This report concerns the Ribonuclease P protein component from Dermabacteraceae.

Target sequence: MIVHLAVLSSPEVKRIQEEPRVGFVVSKKVGNSVVRSRTKRRLREIMRARLDSLPAYASVIVRTRAGINEIDHDTLVGEVDSALASALRKLERRTAKKEGAQG

Starting binder: GDEDEDSLLEIFIVRPLVSPDKYPFAVVSGLEDEELGKDFSSAEEAEAFLSKLREKAGDNFDNFFDSIGEGDVSEELFDKMMNAIKKELQ

Co-folded model of the target and the binder:
């Protein structure tokens, strides 16, 4: 958590309860500035629809690889959902281990 | 190599405290073999870690987190910060 520690120390965190934040890293290998802006916009809309499913206090970073600009919307949604589910599962397993040890 | 290369994107989830008595630092990703993270026993230890990371990363630290809030993080800045985090956790 580099982002988590910053959130804990910032005045905004002390004032608000834990709204998740999403940042996008769109590689230059994805294409020119027009292609990258379109890719970011597509991903932003998909993630906006999923904000309610993100953990409290989380910072979520979506990093792209080459080729992502070439896929249709349904495939892109599938890629996002797969990656998000995998990351959330890892986080859930970490939390479950701690609950078991404390329980 | 197809496990890591099958995905067209990677999602990193960084989650702070789960409860008032825990100060976890974790970066998880579905593609990475290892979770990056550290659990601190106090807020003071967590703040000391953050302070040291800021010192080593310089302007990259604040720029990175400001970028996440703005929703657009440069690839160069992301790579620099992930490297800095990995070094500090070692």
């Amino acid at each position: 958590m580099i982002v988590h520690l910053a959130v804990l120390s910032s005045p905004e965190v002390k004032r608000i309860q834990e709204e998740p934040r999403v940042g996008f890293v769109v590689s230059k290998k994805v294409g020119n500035s027009v292609v990258r802006s379109r890719t970011k916009r597509r991903l932003r809309e998909i993630m906006r629809a999923r904000l309610d499913s993100l953990p409290a206090y989380a910072s979520v970073i979506v990093r792209t690889r080459a080729g992502i600009n070439e896929i249709d919307h349904d495939t892109l949604v599938g890629e996002v959902d797969s990656a998000l589910a995998s990351a959330l599962r890892k986080l859930e397993r970490r939390t479950a281990k701690k609950e078991g040890a404390q329980g | 190599g197809d496990e890591d290369e099958d995905s067209l994107l990677e999602i990193f989830i960084v989650r702070p405290l789960v409860s008032p008595d825990k100060y976890p630092f974790a970066v998880v990703s579905g593609l990475e073999d290892e979770e990056l993270g550290k659990d601190f026993s106090s807020a003071e230890e967590a703040e000391a870690f953050l302070s040291k990371l800021r010192e080593k990363a310089g302007d990259n630290f604040d720029n990175f987190f400001d970028s996440i809030g703005e929703g657009d993080v440069s690839e160069e800045l992301f790579d620099k910060m992930m490297n800095a985090i990995k070094k500090e956790l070692q």

The structures and the outcomes here are both computed: modelled interfaces, not measured affinities, decide how each candidate is judged.

## Candidate 1: I13L/G30S

In the I13L/G30S variant, the bond with the target is predicted to be stronger than in the starting design, so both edits are carried forward. Binder residue 13 lies on the first strand, where isoleucine packs against the target's V60, A87 and L88. Leucine keeps these contacts and adds L91. In a binder loop, G30 makes only slight contact with the target, whereas S30 packs against A83 and its backbone hydrogen-bonds to S86 and K90. The added contacts at both positions may contribute, but the pair does not show which edit matters more.

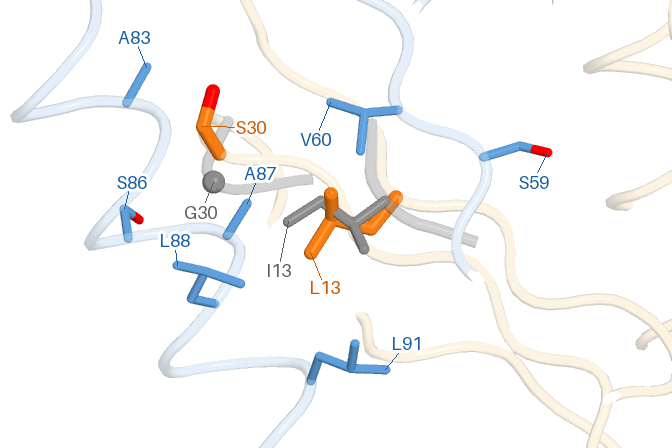
Binder edits I13L and G30S, with old side chains in gray, new ones in orange and target residues including V60, A83, A87, L88 and L91 in blue. The close-ups each come from a single predicted structure, whose polar contacts are dashed; the description keeps to bonds found in a majority of the models.

## Candidate 2: I11V/D39P/E75F/F78R

With I11V/D39P/E75F/F78R in place, predicted binding falls sharply, and the best design so far stands. In that design, I11 on the first strand packs against the target's V62, A83 and L84, and D39 in a loop forms salt bridges with R94 and K98. On the third helix, E75 pairs with R63, and F78 packs against V25, I61 and R63. The new complex has no reliable modelled pose, so its contacts cannot be read. Charge is one likely problem, since R78 would place a positive side chain beside the target's R63, but the four edits cannot be separated.

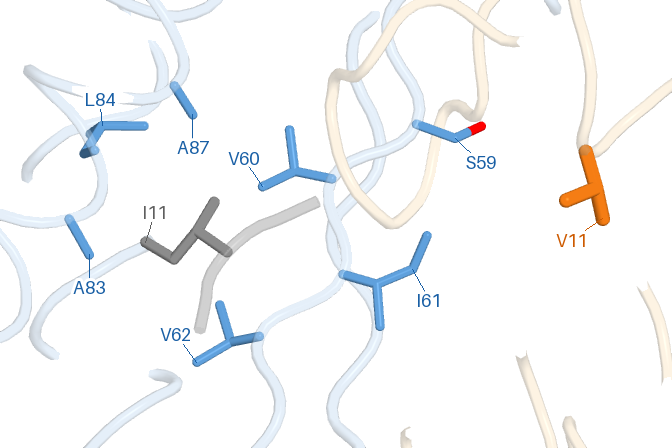
Binder edit I11V laid onto the earlier design's pose, near target residues V60, V62, A83 and L84.

## Candidate 3: L9K/E75I

With L9K/E75I, the binder is predicted to hold the target less firmly than the best design so far, which is kept. L9, on the first strand, packs against the target's I68, E79 and V80. K9 loses that patch and only grazes R63 and R65. On the third helix, I75 still packs against V25 but gives up the salt bridge with R63. The whole pose also shifts. A plausible reason is that a charged lysine suits the largely greasy patch under L9 poorly, though E75I may share the blame.

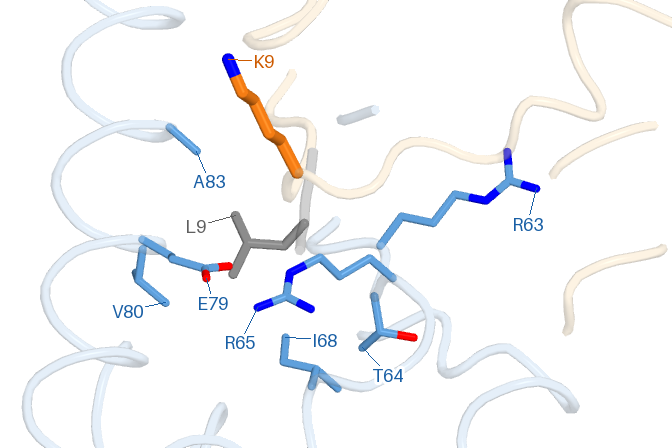
Binder edit L9K, near target residues R63, R65, I68, E79 and V80.

## Candidate 4: L36W/G37W/G71E/D72E

Following L36W/G37W/G71E/D72E, this binder is predicted to bind the target far more weakly, and none of the edits is kept. Before the change, L36 on the third strand lies near the target's R94, and the backbone of neighboring G37 hydrogen-bonds to R94. In a loop, G71 shares a backbone-to-backbone hydrogen bond with F24, and D72 forms a salt bridge with K40. No dependable pose is modelled for the new version. The bulk added at three of the four positions may be hard to fit, but the contacts cannot confirm this.

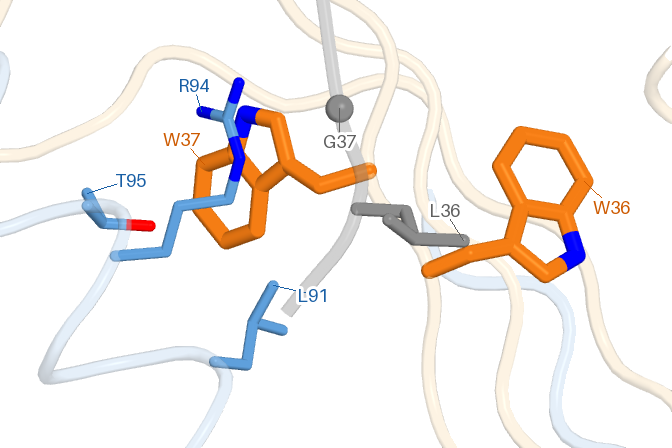
Binder edits L36W and G37W laid onto the earlier design's pose, near target residues L91, R94 and T95.

## Candidate 5: L31F/D39Q

L31F/D39Q is predicted to be unfavorable for binding, and the best design so far is unchanged. Both residues sit in binder loops. At position 31, leucine and phenylalanine alike make only light contact with the target's R65 and K90. At position 39, aspartate's salt bridges with R94 and K98 disappear, and glutamine makes no steady contact. The likelier cause is the loss of a negative charge facing two positive residues.

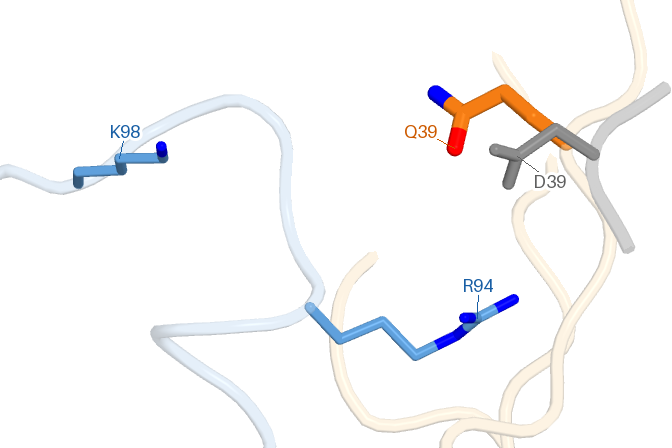
Binder edit D39Q, near target residues R94 and K98.

## Candidate 6: E47M/F78N

In the E47M/F78N variant, the bond with the target is predicted to be much weaker than in the best design so far, which remains in place. E47, on the first helix, packs against the target's V7 and L8, and F78, on the third, packs against V25, I61 and R63. Neither replacement makes steady contact. Asparagine is smaller and more polar than phenylalanine, which may explain part of the loss, but E47M changes at the same time.

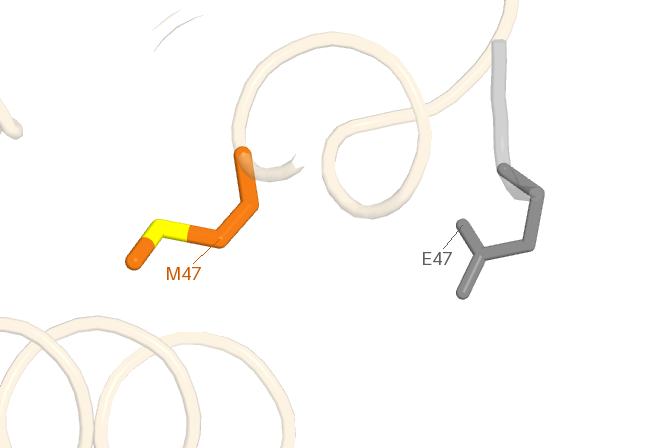
Binder edit E47M, with the old binder laid onto the new pose and no target residue close enough to be drawn.

## Candidate 7: E10W/E32A/D39Y/G71Q

With E10W/E32A/D39Y/G71Q in place, predicted binding drops by a large margin, and the edits are dropped. E10 on the first strand and G71 in a loop share backbone-to-backbone hydrogen bonds with the target's R63 and F24, respectively. The backbone of loop residue E32 hydrogen-bonds to K90, and D39 pairs with R94 and K98. The new pose is too uncertain to show what replaces these contacts. The group removes three acidic side chains from a binder facing a strongly positive surface, which may contribute.

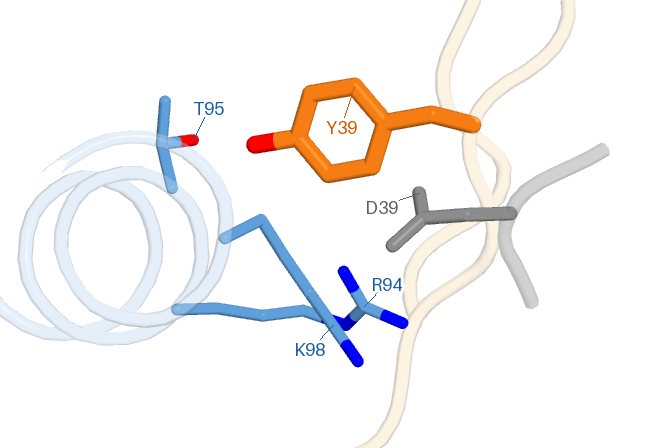
Binder edit D39Y laid onto the earlier design's pose, near target residues R94, T95 and K98.

## Candidate 8: F12V/L13I/V18P/D33P

With F12V/L13I/V18P/D33P, the binder is predicted to hold the target more firmly, and it becomes the best design so far. On the first strand, V12 keeps the backbone-to-backbone hydrogen bond and the packing with the target's I61 but gives up F12's contact with R63. I13 keeps V60, A87 and L88 while losing L91. The loop edits change little: P18 makes no steady contact, and P33 lies lightly against K90 and R93, as D33 did. Elsewhere, the binder's E10 gains a salt bridge with R63, an attraction of opposite charges that may help. No single edit can be credited.

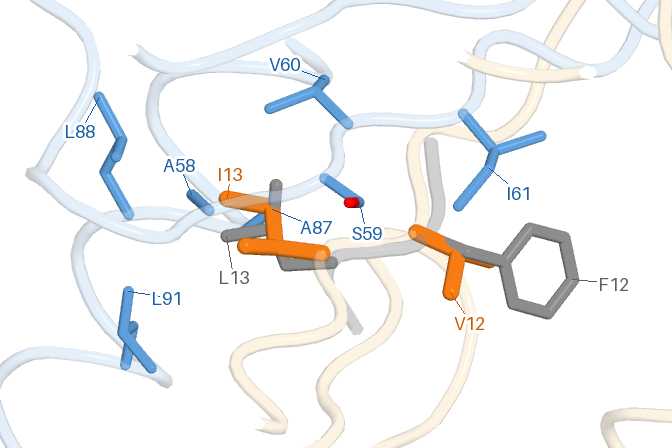
Binder edits F12V and L13I, near target residues V60, I61, A87, L88 and L91.

## Candidate 9: L9E/P18F/S19L/D39I

Following L9E/P18F/S19L/D39I, this binder is predicted to bind the target far more weakly, so the previous design is retained. On the first strand, E9 packs against the target's R65 and bonds through its backbone to R63, but loses L9's packing on I68, E79 and V80. In the loops, F18 finds no steady contact, L19 packs against E99, and I39 loses the salt bridge with R94. The pose shifts as well. As with lysine at position 9, a charged side chain probably fits poorly where leucine packs, though three other edits accompany it.

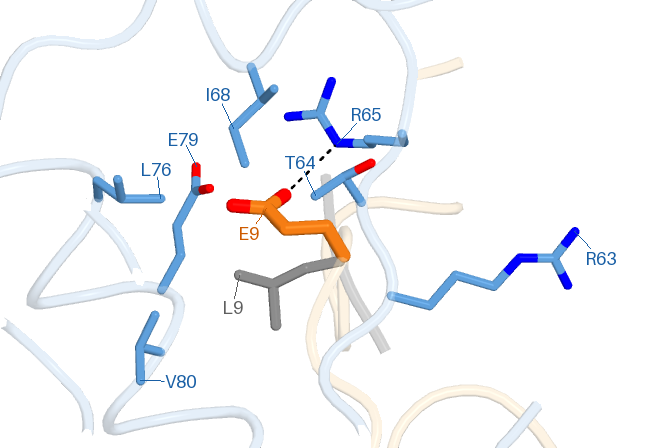
Binder edit L9E, near target residues R63, R65, I68, E79 and V80.

## Candidate 10: K38F/F40I/F64M/F78L

K38F/F40I/F64M/F78L is predicted to be highly unfavorable for binding, and the best design so far stays. F38, on the third strand, gains a backbone hydrogen bond to the target's R94, while I40 loses a light contact with K98. On the second helix, M64 no longer packs against I61 as F64 did. On the third, L78 keeps F78's contacts with V25, I61 and R63. The pose shifts, and losing aromatic side chains at three positions may weaken the fit, but the retained contacts at 78 leave the size of the drop only partly explained.

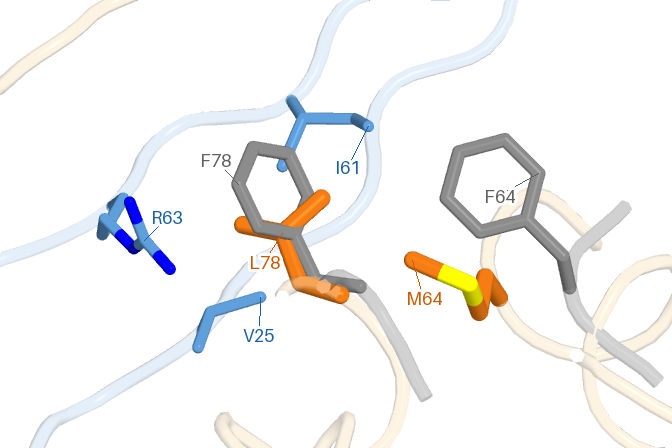
Binder edits F64M and F78L, near target residues V25, I61 and R63.

## Candidate 11: V14T/Y23F

In the V14T/Y23F variant, the bond with the target is predicted to be weaker than in the best design so far, which is kept. T14, on the first strand, retains the backbone-to-backbone hydrogen bond with the target's S59 and also packs against it. Loop residue 23 has no steady contact in either form. The visible losses are nearby: the binder's R15 leaves Y57 and T95, and P16 leaves I16. The contacts do not show which edit causes this.

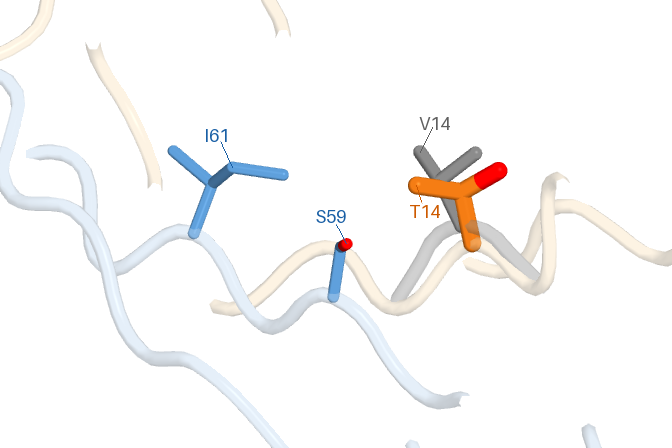
Binder edit V14T, near target residues S59 and I61.

## Candidate 12: E5K/L50A

With E5K/L50A in place, predicted binding falls, and neither edit is carried forward. Loop residue 5 hydrogen-bonds to the target's R65 through its backbone, with glutamate or lysine alike. On the first helix, L50 packs against E12, while A50 packs against L8 instead. Binder residues R15 and E35 also lose contacts elsewhere. Alanine's smaller side chain offers less surface for packing, a possible but unproven reason.

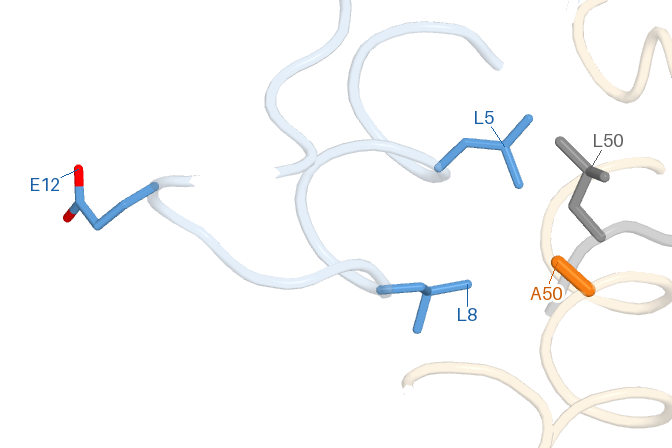
Binder edit L50A, near target residues L5, L8 and E12.

## Candidate 13: L8P/P16M

With L8P/P16M, the binder is predicted to hold the target more firmly, and both edits enter the best design so far. At the start of the first strand, P8 keeps its backbone-to-backbone hydrogen bond with the target's R65 and its packing on I68, I71 and E79, but loses a backbone hydrogen bond to E79. M16, at the strand's far end, packs against I16 just as P16 did. Elsewhere, the binder's R54 gains a salt bridge with E12. That pairing of opposite charges may help, though its link to either edit is unclear.

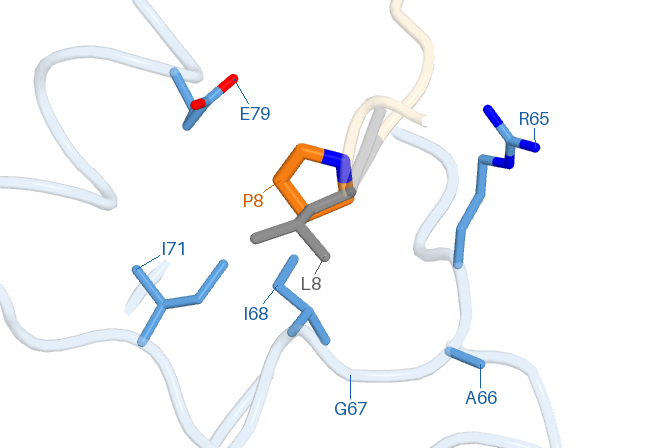
Binder edit L8P, near target residues R65, I68, I71 and E79.

## Candidate 14: S29T/F61K

Following S29T/F61K, this binder is predicted to bind the target far more weakly, and the edits are set aside. S29, on the second strand, hydrogen-bonds through its backbone to the target's K90. F61, on the second helix, packs against E12 and R15. The new version yields no trustworthy pose. Lysine would bring a positive charge close to R15, a possible source of repulsion, but S29T cannot be ruled out.

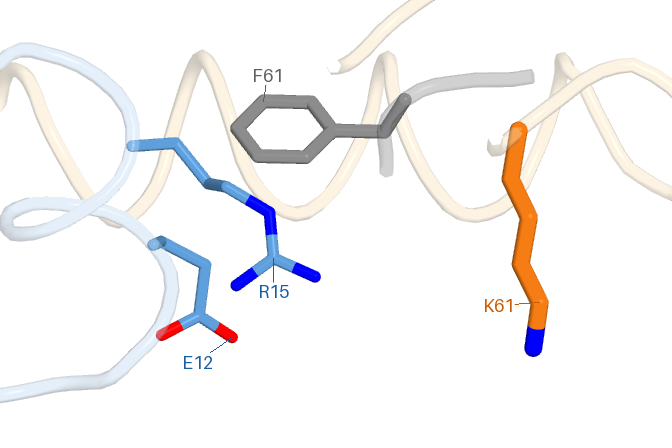
Binder edit F61K laid onto the earlier design's pose, near target residues E12 and R15.

## Candidate 15: V14I/K22R

V14I/K22R is predicted to be neutral for binding, and the best design so far remains. I14 keeps the backbone-to-backbone hydrogen bond with the target's S59 and adds packing on I61. In a loop, R22 keeps K22's contact with K98, and its side chain hydrogen-bonds to the backbone of T95. Both edits preserve the general chemistry, greasy at 14 and positive at 22, which fits a small effect.

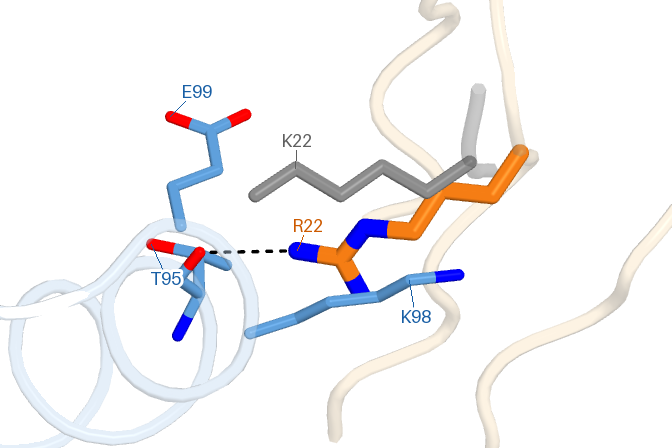
Binder edit K22R, near target residues T95, K98 and E99.

## Candidate 16: S7A/A43R

In the S7A/A43R variant, the bond with the target is predicted to be about as strong as in the best design so far, which is not replaced. Loop residue 7 hydrogen-bonds to the target's R65 through its backbone, so alanine can keep that contact. On the first helix, R43 packs against V7, where A43 only brushed L8. Elsewhere, the binder's E5 gains a backbone hydrogen bond to R65, while F65 loses its packing on S59.

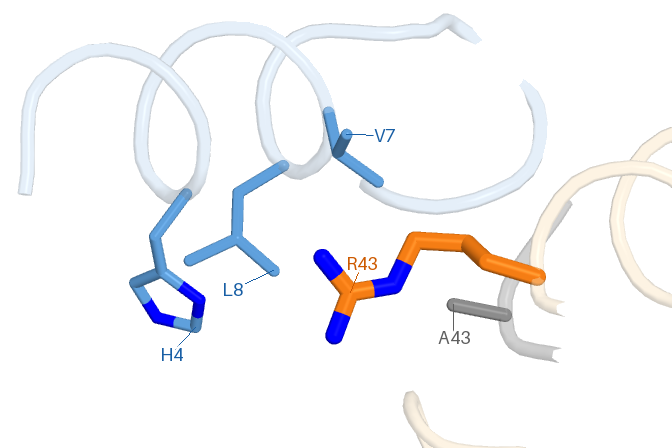
Binder edit A43R, near target residues H4, V7 and L8.

## Final design

The L8P/P16M candidate is the best overall, and its predicted binding is far stronger than the starting design's. It carries L8P, F12V, P16M, V18P, G30S and D33P, with position 13 back to isoleucine.

Final binder: GDEDEDSPLEIVIVRMLPSPDKYPFAVVSSLEPEELGKDFSSAEEAEAFLSKLREKAGDNFDNFFDSIGEGDVSEELFDKMMNAIKKELQ

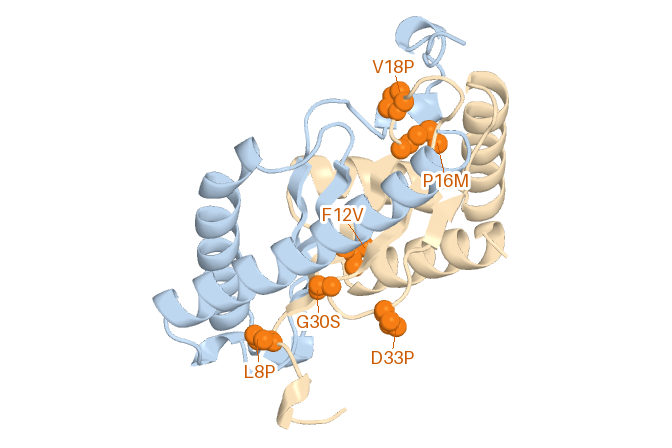
The whole final complex, with the target in pale blue, the binder in pale orange and side chains that differ from the start as orange spheres.

## What this target wants from a binder

The predictions favor a greasy first strand. Binder residues 9, 11 and 13 pack against a target surface that includes V60, V62, I68, V80, A83, A87 and L88. Position 9 calls for leucine: lysine and glutamate both appear in weaker candidates. Position 13 accepts leucine or isoleucine, and position 14 accepts valine or isoleucine.

Acidic side chains suit the positive residues around this core. D39 faces R94 and K98, E75 and D79 face R63, and D72 faces K40. All four replacements tried at D39 and both tried at E75 occur in weaker candidates, always alongside other edits.

On the helices, the predictions favor keeping phenylalanine at 78, against V25, I61 and R63, and at 61, against E12 and R15. Every replacement tried there belongs to a much weaker candidate, though never alone. G71, bonded through its backbone to F24, is also best left as glycine on the same cautious evidence.

The things to avoid are charge at position 9, loss of the acid at 39, and added positive charge near R15 or R63. Positions 7, 22 and 43 look more forgiving, since the edits tried there leave predicted binding about level.